The starting design is a helical minibinder of 84 residues, modelled against a response regulator from an Acidimicrobiia bacterium. All structures and changes in binding described here come from computation, not experiment.

Target sequence, which may be one domain of the protein: MEAADQSLMNAAPLVLVIEDSPVVQHLLRATLTPMGVGLLFAGDGETGLELARAHVPEVITLDIGLPGINGWGVLAEVRSAPATAGIGVIVLTAHVQKSMEIAAVEGGADGFITKPFRPQDLRAEVGGLLDRRSVFAPIS

Starting design: SKEARERRERVFETRVRRQRVDNRVAEVQHEIRARLAAAASGSAAGGGEAADPAVMAALRKRRKVLKKKRRPLDKRLIKLIDQL

Co-folded model of the target and the binder:
């Protein structure tokens, strides 16, 4: 038990990036690499779901504007299965409307960031979720 | 350093410009898809206005122009990010 607990604490946490744009993937790699996390990249929602199920990352950054299956469908799939339901999900979107933030919260997202974002803001959201791990909801 | 701060700001400025162009591409793509879907489902009742060939041609041309504007921003971003 002690050895297993230390192994879990010593393992690099995984962050899965679901983003179809190679330029944005490149930016996200540059943004997140300094955090010392393991990174997985998916260019579409279906691949993202496969990687989420196979690896159960600690955090997913999910671009809502994916072609094909929309990002809300990906979020719903992640939340519907017990194996992946606990993954921290940060939604990225180009839309700044309050209705989009409400939709993210109602869909079960743990964070919501509008593009373009500053790197430190994304790192703070990812880091906050990694620190909580089991998603202990703060006082709100 | 001042130079590092200026590089990060140039990346962000370029990302803002790219995002504006990308948003316009996405809106045109959405409009094209919506008109095609309306024409396919309602073509017997009113499809002419949904998929007017002249309108579709203008939308496709606008999409092409916007994608051409986005491409140099993508190339610039890759270079700027690599310099961080």
């Amino acid at each position: 038990m002690e050895a297993a607990d230390q192994s879990l604490m010593n393992a690099a946490p995984l962050v899965l990036v679901i983003e179809d744009s190679p330029v944005v993937q490149h930016l996200l790699r540059a943004t997140l690499t300094p955090m010392g996390v393991g990174l997985l990249f998916a260019g579409d929602g279906e691949t993202g779901l496969e990687l989420a199920r196979a690896h159960v990352p600690e955090v997913i950054t999910l671009d809502i504007g994916l072609p094909g299956i929309n990002g809300w469908g990906v979020l719903a799939e992640v939340r519907s299965a017990p194996a992946t339901a606990g993954i921290g999900v940060i939604v990225l979107t180009a839309h700044v409307q309050k209705s989009m933030e409400i939709a993210a919260v109602e869909g079960g997202a743990d964070g919501f960031i509008t593009k373009p974002f500053r790197p430190q803001d994304l790192r703070a959201e990812v880091g906050g979720l990694l620190d909580r791990r089991s998603v202990f909801a703060p006082i709100s | 350093s001042k130079e590092a701060r200026e590089r990060r700001e140039r990346v962000f400025e370029t990302r803002v410009r790219r995002q504006r162009v990308d948003n316009r591409v996405a809106e045109v793509q959405h409009e094209i898809r919506a008109r095609l879907a309306a024409a396919a489902s309602g073509s017997a009742a009113g499809g002419g206005e949904a998929a007017d060939p002249a309108v579709m041609a203008a939308l496709r041309k606008r999409r092409k122009v916007l994608k051409k504007k986005r491409r140099p921003l993508d190339k610039r971003l890759i270079k700027l990010i690599d310099q961080l």

The binder rests on the target through its first and third helices. The first lies mostly against loops: Glu9 forms a salt bridge with target Arg118, while Phe12, Arg15 and Gln19 gather around target Pro116. Arg15 also touches target Leu27 and hydrogen-bonds to the backbone of target Phe117, and Arg18 hydrogen-bonds to target Ser21. On the third helix, Asp74, Leu77, Ile78, Ile81 and Asp82 face a target helix bearing Val23, His26 and Leu27.

## Trial 1: Positions 12, 23 and 77

Mutating binder Phe12 to Trp, Asn23 to Lys and Leu77 to Gln is predicted to be very harmful. Phe12 originally lies against target Pro116 and Arg118, Asn23 grazes target Ala94, and Leu77 covers target Val23. The variant cannot be placed reliably, so a crowded ring or lost hydrophobic packing are only possible explanations.

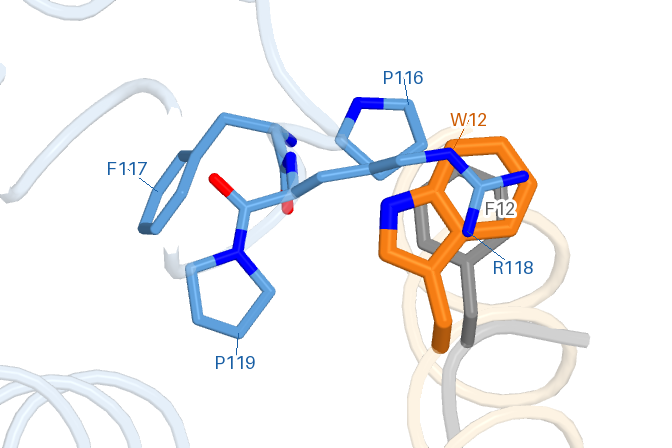
Phe12 to Trp, overlaid on the earlier pose, with the old side chain gray, the new one orange, and target Pro116 through Pro119 blue. Here and below, any dashes link polar atoms that lie close in one sampled model; only those that persist from model to model count as bonds in the text.

## Trial 2: Position 84

Binder Leu84 to Met is predicted to impair binding. Neither side chain at this terminal position keeps a steady hold on the target, so the contacts do not explain the loss.

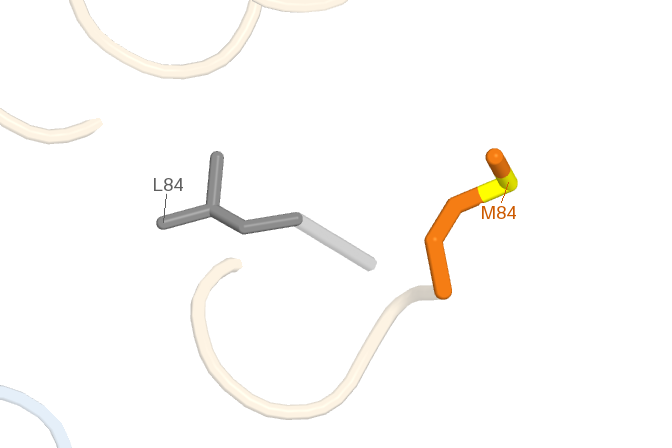
Leu84 to Met, with the old binder laid onto the new pose and no target residue near enough to draw.

## Trial 3: Position 12

With Phe12 to Glu alone, the binder is predicted to bind far more weakly. No dependable pose emerges. Although glutamate could in principle pair with target Arg118, the result suggests that charge cannot replace a ring lying against that arginine and Pro116.

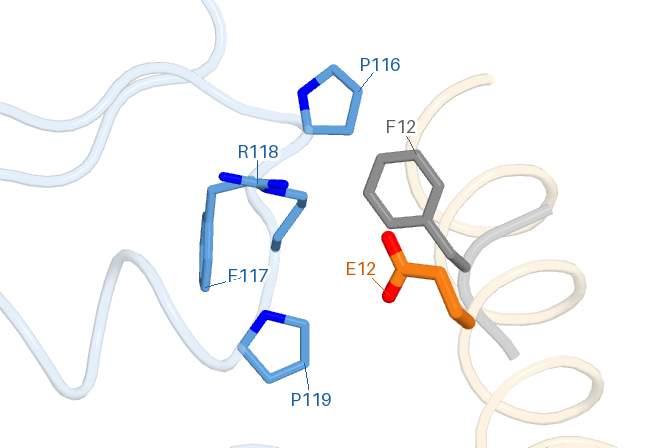
Phe12 to Glu beside target Pro116, Phe117, Arg118 and Pro119.

## Trial 4: Positions 12, 23 and 78

Together, binder Phe12 to Trp, Asn23 to Asp and Ile78 to Phe are predicted to impair binding severely. Ile78 normally fits against target Val23 and His26, but the variant's placement is uncertain. Trp12 is shared with trial 1, which casts suspicion on it without isolating it.

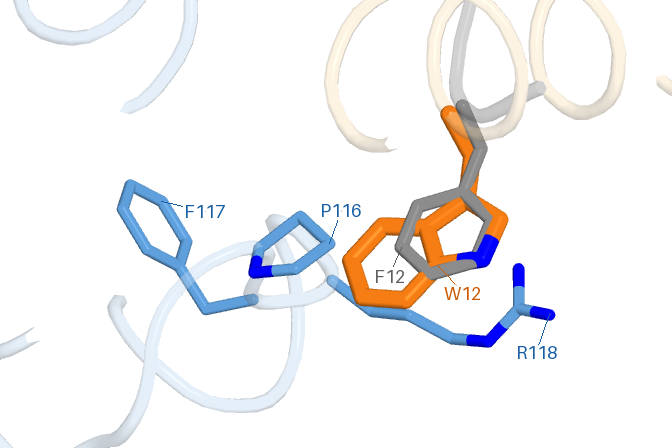
Phe12 to Trp, superimposed on the earlier pose near target Pro116, Phe117 and Arg118.

## Trial 5: Position 12

Binder Phe12 to Tyr is predicted to be harmful. The ring stays against target Arg118 but loses Pro116. Accommodating the added hydroxyl may draw it away from the proline, whose nonpolar ring is a good partner for aromatic side chains.

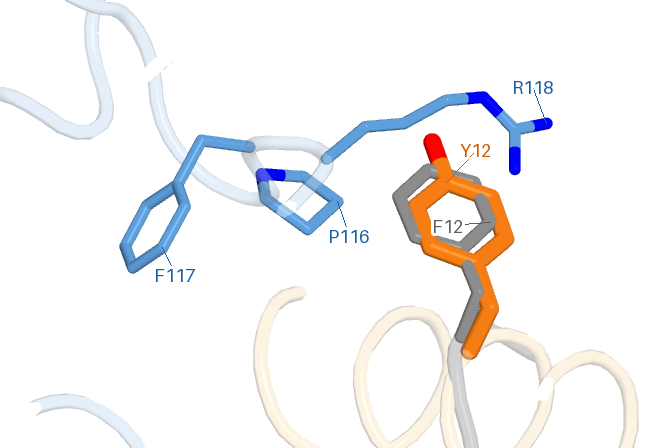
Phe12 to Tyr next to target Pro116, Phe117 and Arg118.

## Trial 6: Positions 19, 78 and 82

A binder carrying Gln19 to Asp, Ile78 to Lys and Asp82 to Thr is predicted to bind much more weakly. The mutations put at risk Gln19's packing against target Lys115 and Pro116, Ile78's against target Val23 and His26, and Asp82's hydrogen bond to that histidine. Lysine may suit the partly nonpolar patch poorly, but without a reliable pose the cause remains open.

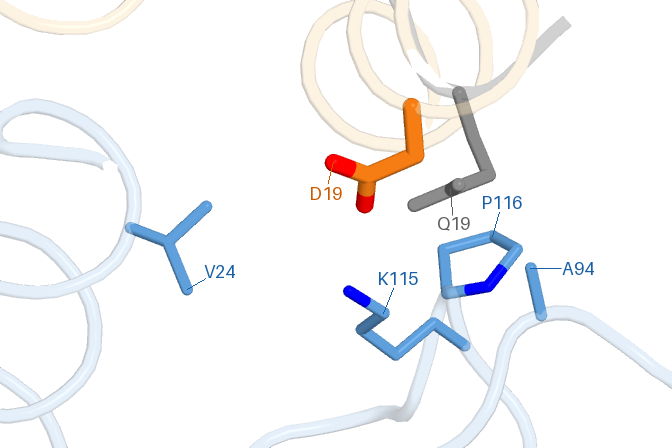
Gln19 to Asp, overlaid on the earlier pose among target Val24, Ala94, Lys115 and Pro116.

## Trial 7: Position 15

Binder Arg15 to Trp is predicted to improve binding. Tryptophan keeps the contacts with target Leu27 and Pro116 and the hydrogen bond to the Phe117 backbone, and adds packing against Val24, Lys115 and Phe117. Its broad ring probably fills the space between the target's helix and loop while still offering an NH donor. Although binder Phe12 loses touch with target Pro116, this becomes the best design so far.

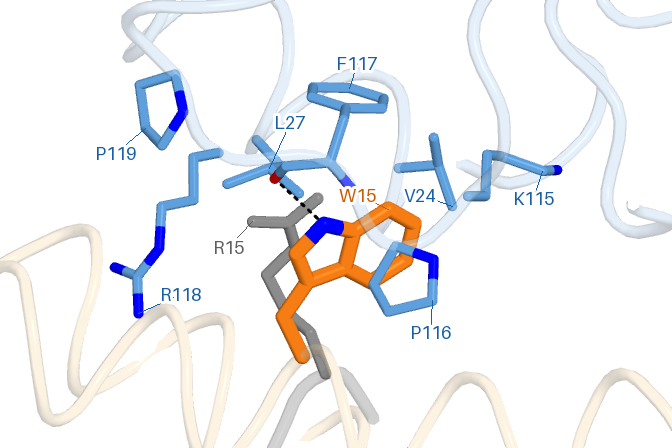
Arg15 to Trp amid target Val24, Leu27 and Lys115 through Pro119.

## Trial 8: Positions 81, 82 and 84

On the Trp15 design, Ile81 to Val, Asp82 to Trp and Leu84 to Arg are predicted to be strongly harmful. The variant has no trustworthy placement. Valine may reach target His26 and Leu27 less well than isoleucine, and tryptophan removes the carboxylate that bonds to His26, but neither effect is tested separately.

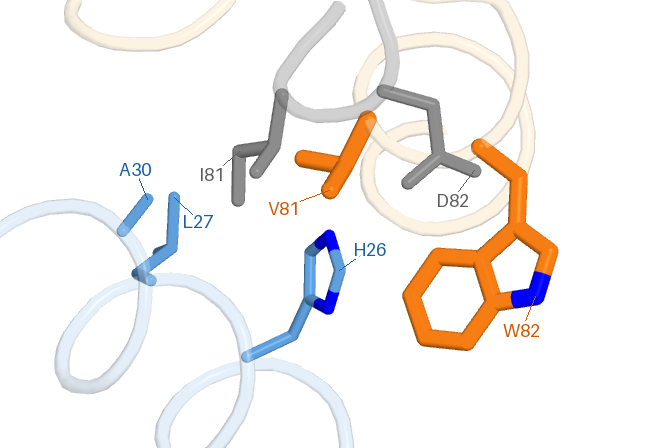
Ile81 to Val and Asp82 to Trp opposite target His26, Leu27 and Ala30.

## Trial 9: Positions 9, 11 and 81

Combining binder Glu9 to Leu, Val11 to Met and Ile81 to Phe is predicted to impair binding greatly. New packing does appear: Met11 reaches target Pro119, and Phe81 trades target His26 for Ala30 and Pro119. However, the salt bridge to target Arg118 disappears, binder Trp15 loses target Val24 and its backbone hydrogen bond, and binder Gln19 leaves target Lys115. The added nonpolar contact apparently cannot repay these losses.

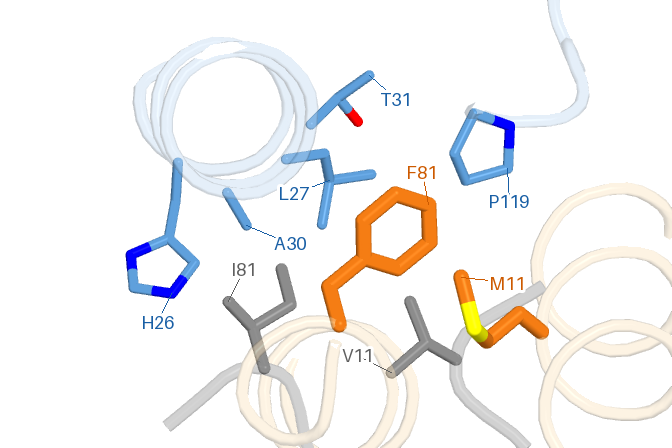
Ile81 to Phe and Val11 to Met with target His26, Leu27, Ala30, Thr31 and Pro119.

## Trial 10: Positions 12, 15 and 43

A binder carrying Phe12 to Tyr, Trp15 to His and Ser43 to Ile is predicted to bind more tightly. Tyr12 keeps the old ring's contacts with target Phe117 and Arg118 and regains Pro116. His15 gives up target Val24 and Lys115 but retains Leu27, Pro116, Phe117 and the backbone hydrogen bond. Position 43, in a binder loop, has no lasting target contact before or after.

Since tyrosine is predicted to be harmful beside Arg15 in trial 5, its value may depend on its neighbour, with the compact histidine perhaps leaving it room. No single mutation can take the credit, and all three carry forward in the best design so far.

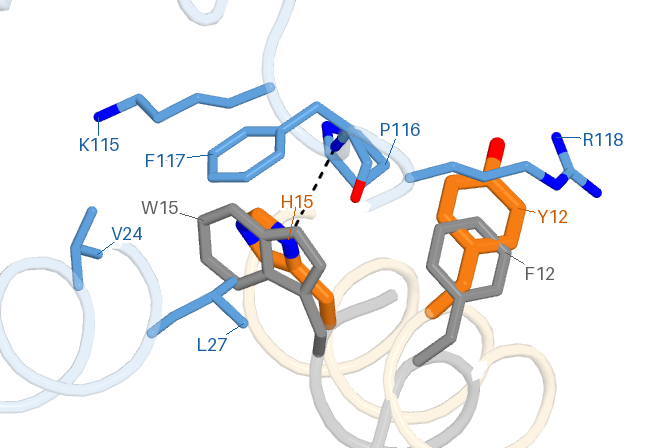
Trp15 to His and Phe12 to Tyr against target Val24, Leu27 and Lys115 through Arg118.

## Trial 11: Position 33

Binder Arg33 to Asn is predicted to be harmless, leaving binding about the same. The arginine, farther along the first helix, only brushes target Pro67, and losing that touch seems to cost little. The mutation is not kept.

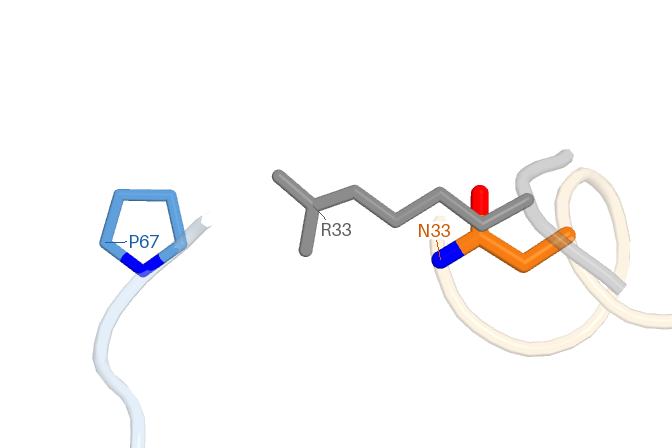
Arg33 to Asn near target Pro67.

## Trial 12: Position 77

Binder Leu77 to Phe is predicted to make little difference. The ring maintains contact with target Val23 and also reaches Leu27, so the site appears to accept a larger hydrophobic group without rewarding it. Leu77 stays.

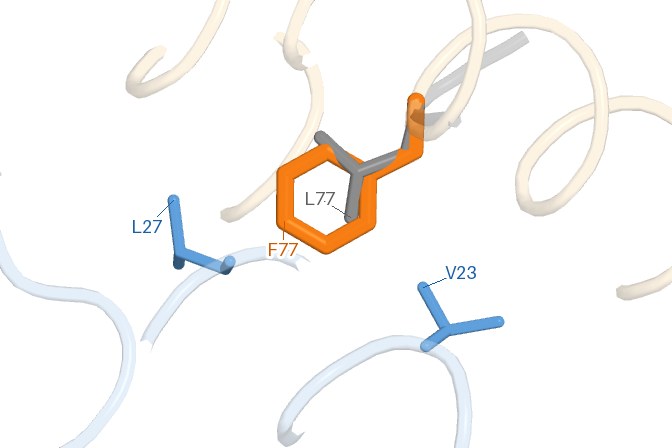
Leu77 to Phe beside target Val23 and Leu27.

## Trial 13: Positions 12, 19 and 77

Mutating binder Tyr12 to Gln, Gln19 to His and Leu77 to Tyr is predicted to be very harmful. The new contacts are unknown because the pose is unreliable. Removing the ring from target Pro116, Phe117 and Arg118 is a plausible cause, echoing trial 3, though the other mutations may contribute.

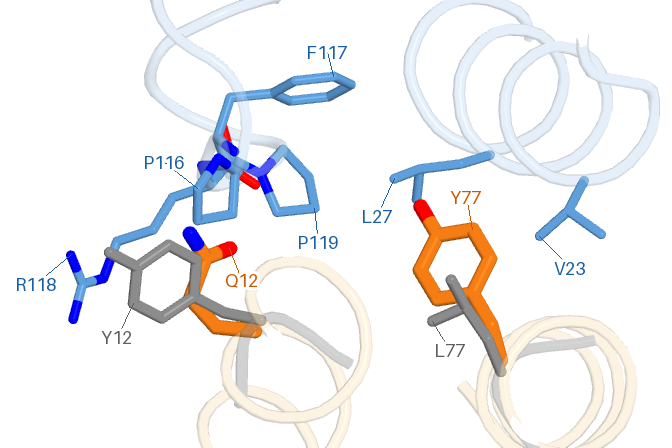
Tyr12 to Gln and Leu77 to Tyr, laid onto the earlier pose with target Val23, Leu27 and Pro116 through Pro119.

## Trial 14: Positions 12, 81 and 82

With Tyr12 to His, Ile81 to Gln and Asp82 to Lys, the binder is predicted to bind far more weakly. It finds no convincing pose. Both contact regions may suffer, as the ring facing the target loop shrinks, a polar group replaces the isoleucine against target Leu27, and the partner of target His26 reverses charge.

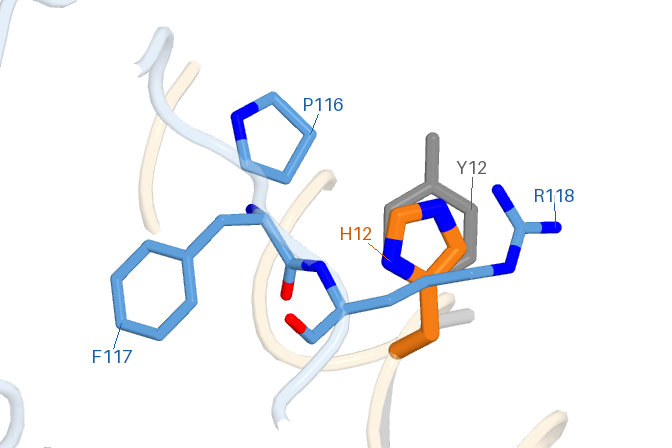
Tyr12 to His, superimposed on the earlier pose by target Pro116, Phe117 and Arg118.

## Trial 15: Positions 15, 81 and 82

Binder His15 to Ile, Ile81 to Leu and Asp82 to Gln are predicted to impair binding sharply. The pose shifts. Ile15, whose side chain cannot hydrogen-bond, retains only target Leu27. Leu81 preserves the old contacts, but Gln82 and Ile78 lose target His26, and Tyr12 slips from target Pro116 and Phe117 toward Pro119. Binder Gln19 takes over the bond to the target's Phe117 backbone, seemingly without making up the difference.

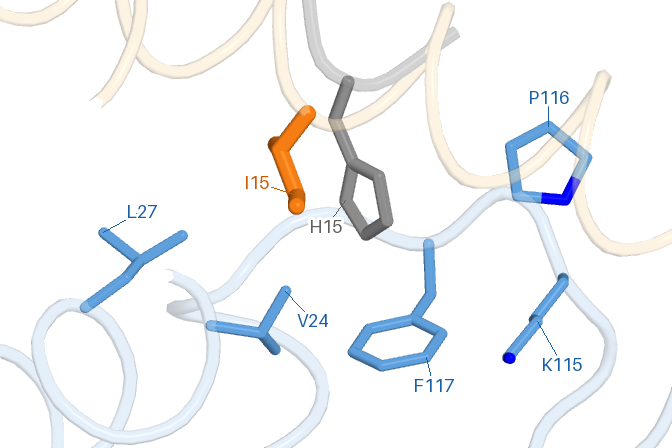
His15 to Ile among target Val24, Leu27, Lys115, Pro116 and Phe117.

## Trial 16: Positions 19, 23 and 78

Together, binder Gln19 to Ala, Asn23 to Asp and Ile78 to Pro are predicted to be highly harmful. Ala19 keeps target Pro116 but loses Lys115, while Asp23 merely skims target Ala94 and His95. Pro78 still meets target Val23 and His26. These modest changes hardly explain so large a loss; proline, lacking a backbone NH, may destabilize the third helix.

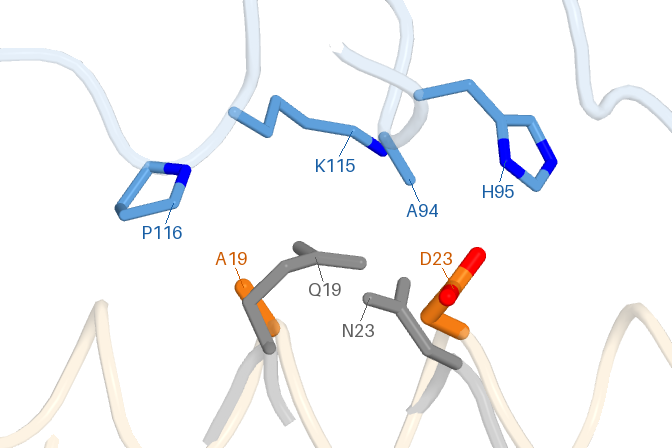
Gln19 to Ala and Asn23 to Asp near target Ala94, His95, Lys115 and Pro116.

## The resulting design and what the target wants

The best design overall comes from trial 10. It differs from the start by Phe12 to Tyr, Arg15 to His and Ser43 to Ile, and is predicted to bind much more tightly, with a confidently modelled interface.

Final design: SKEARERRERVYETHVRRQRVDNRVAEVQHEIRARLAAAASGIAAGGGEAADPAVMAALRKRRKVLKKKRRPLDKRLIKLIDQL

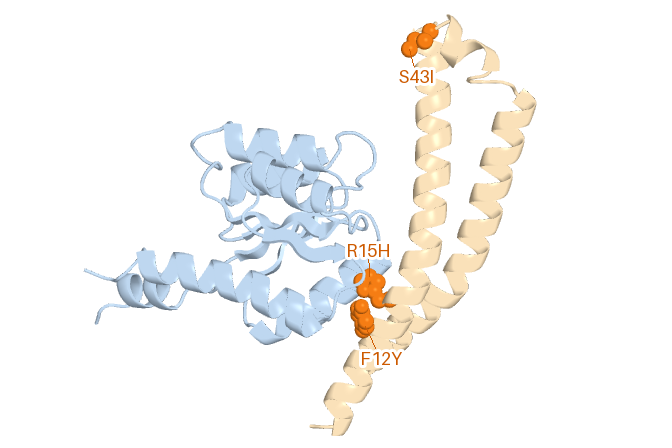
The whole final complex, with the target pale blue, the binder pale orange and side chains that differ from the start as orange spheres.

The predictions favor two binder rings against the target loop from Pro116 to Arg118. Position 15 does best with a ring that both packs and hydrogen-bonds to the target's Phe117 backbone, as Trp and His do. Position 12 suits Phe, or Tyr when accompanied by His15. Around them, the favored designs keep Glu9 paired with target Arg118, Arg18 bonded to target Ser21, and Gln19 against target Lys115 and Pro116. Binder Arg8 sits near the like charge of target Arg123, a possible repulsion that remains untested.

On the third helix, the predictions favor hydrophobic side chains at 77, 78 and 81 over target Val23, His26 and Leu27, with Asp82 bonding to that histidine, although the evidence for 78, 81 and 82 comes only from combined mutations. They argue against Glu at 12 and, less directly, against Trp, Gln or His there, against charge or proline at 78, and against trading the interface's hydrogen bonds and salt bridge for extra hydrophobic bulk.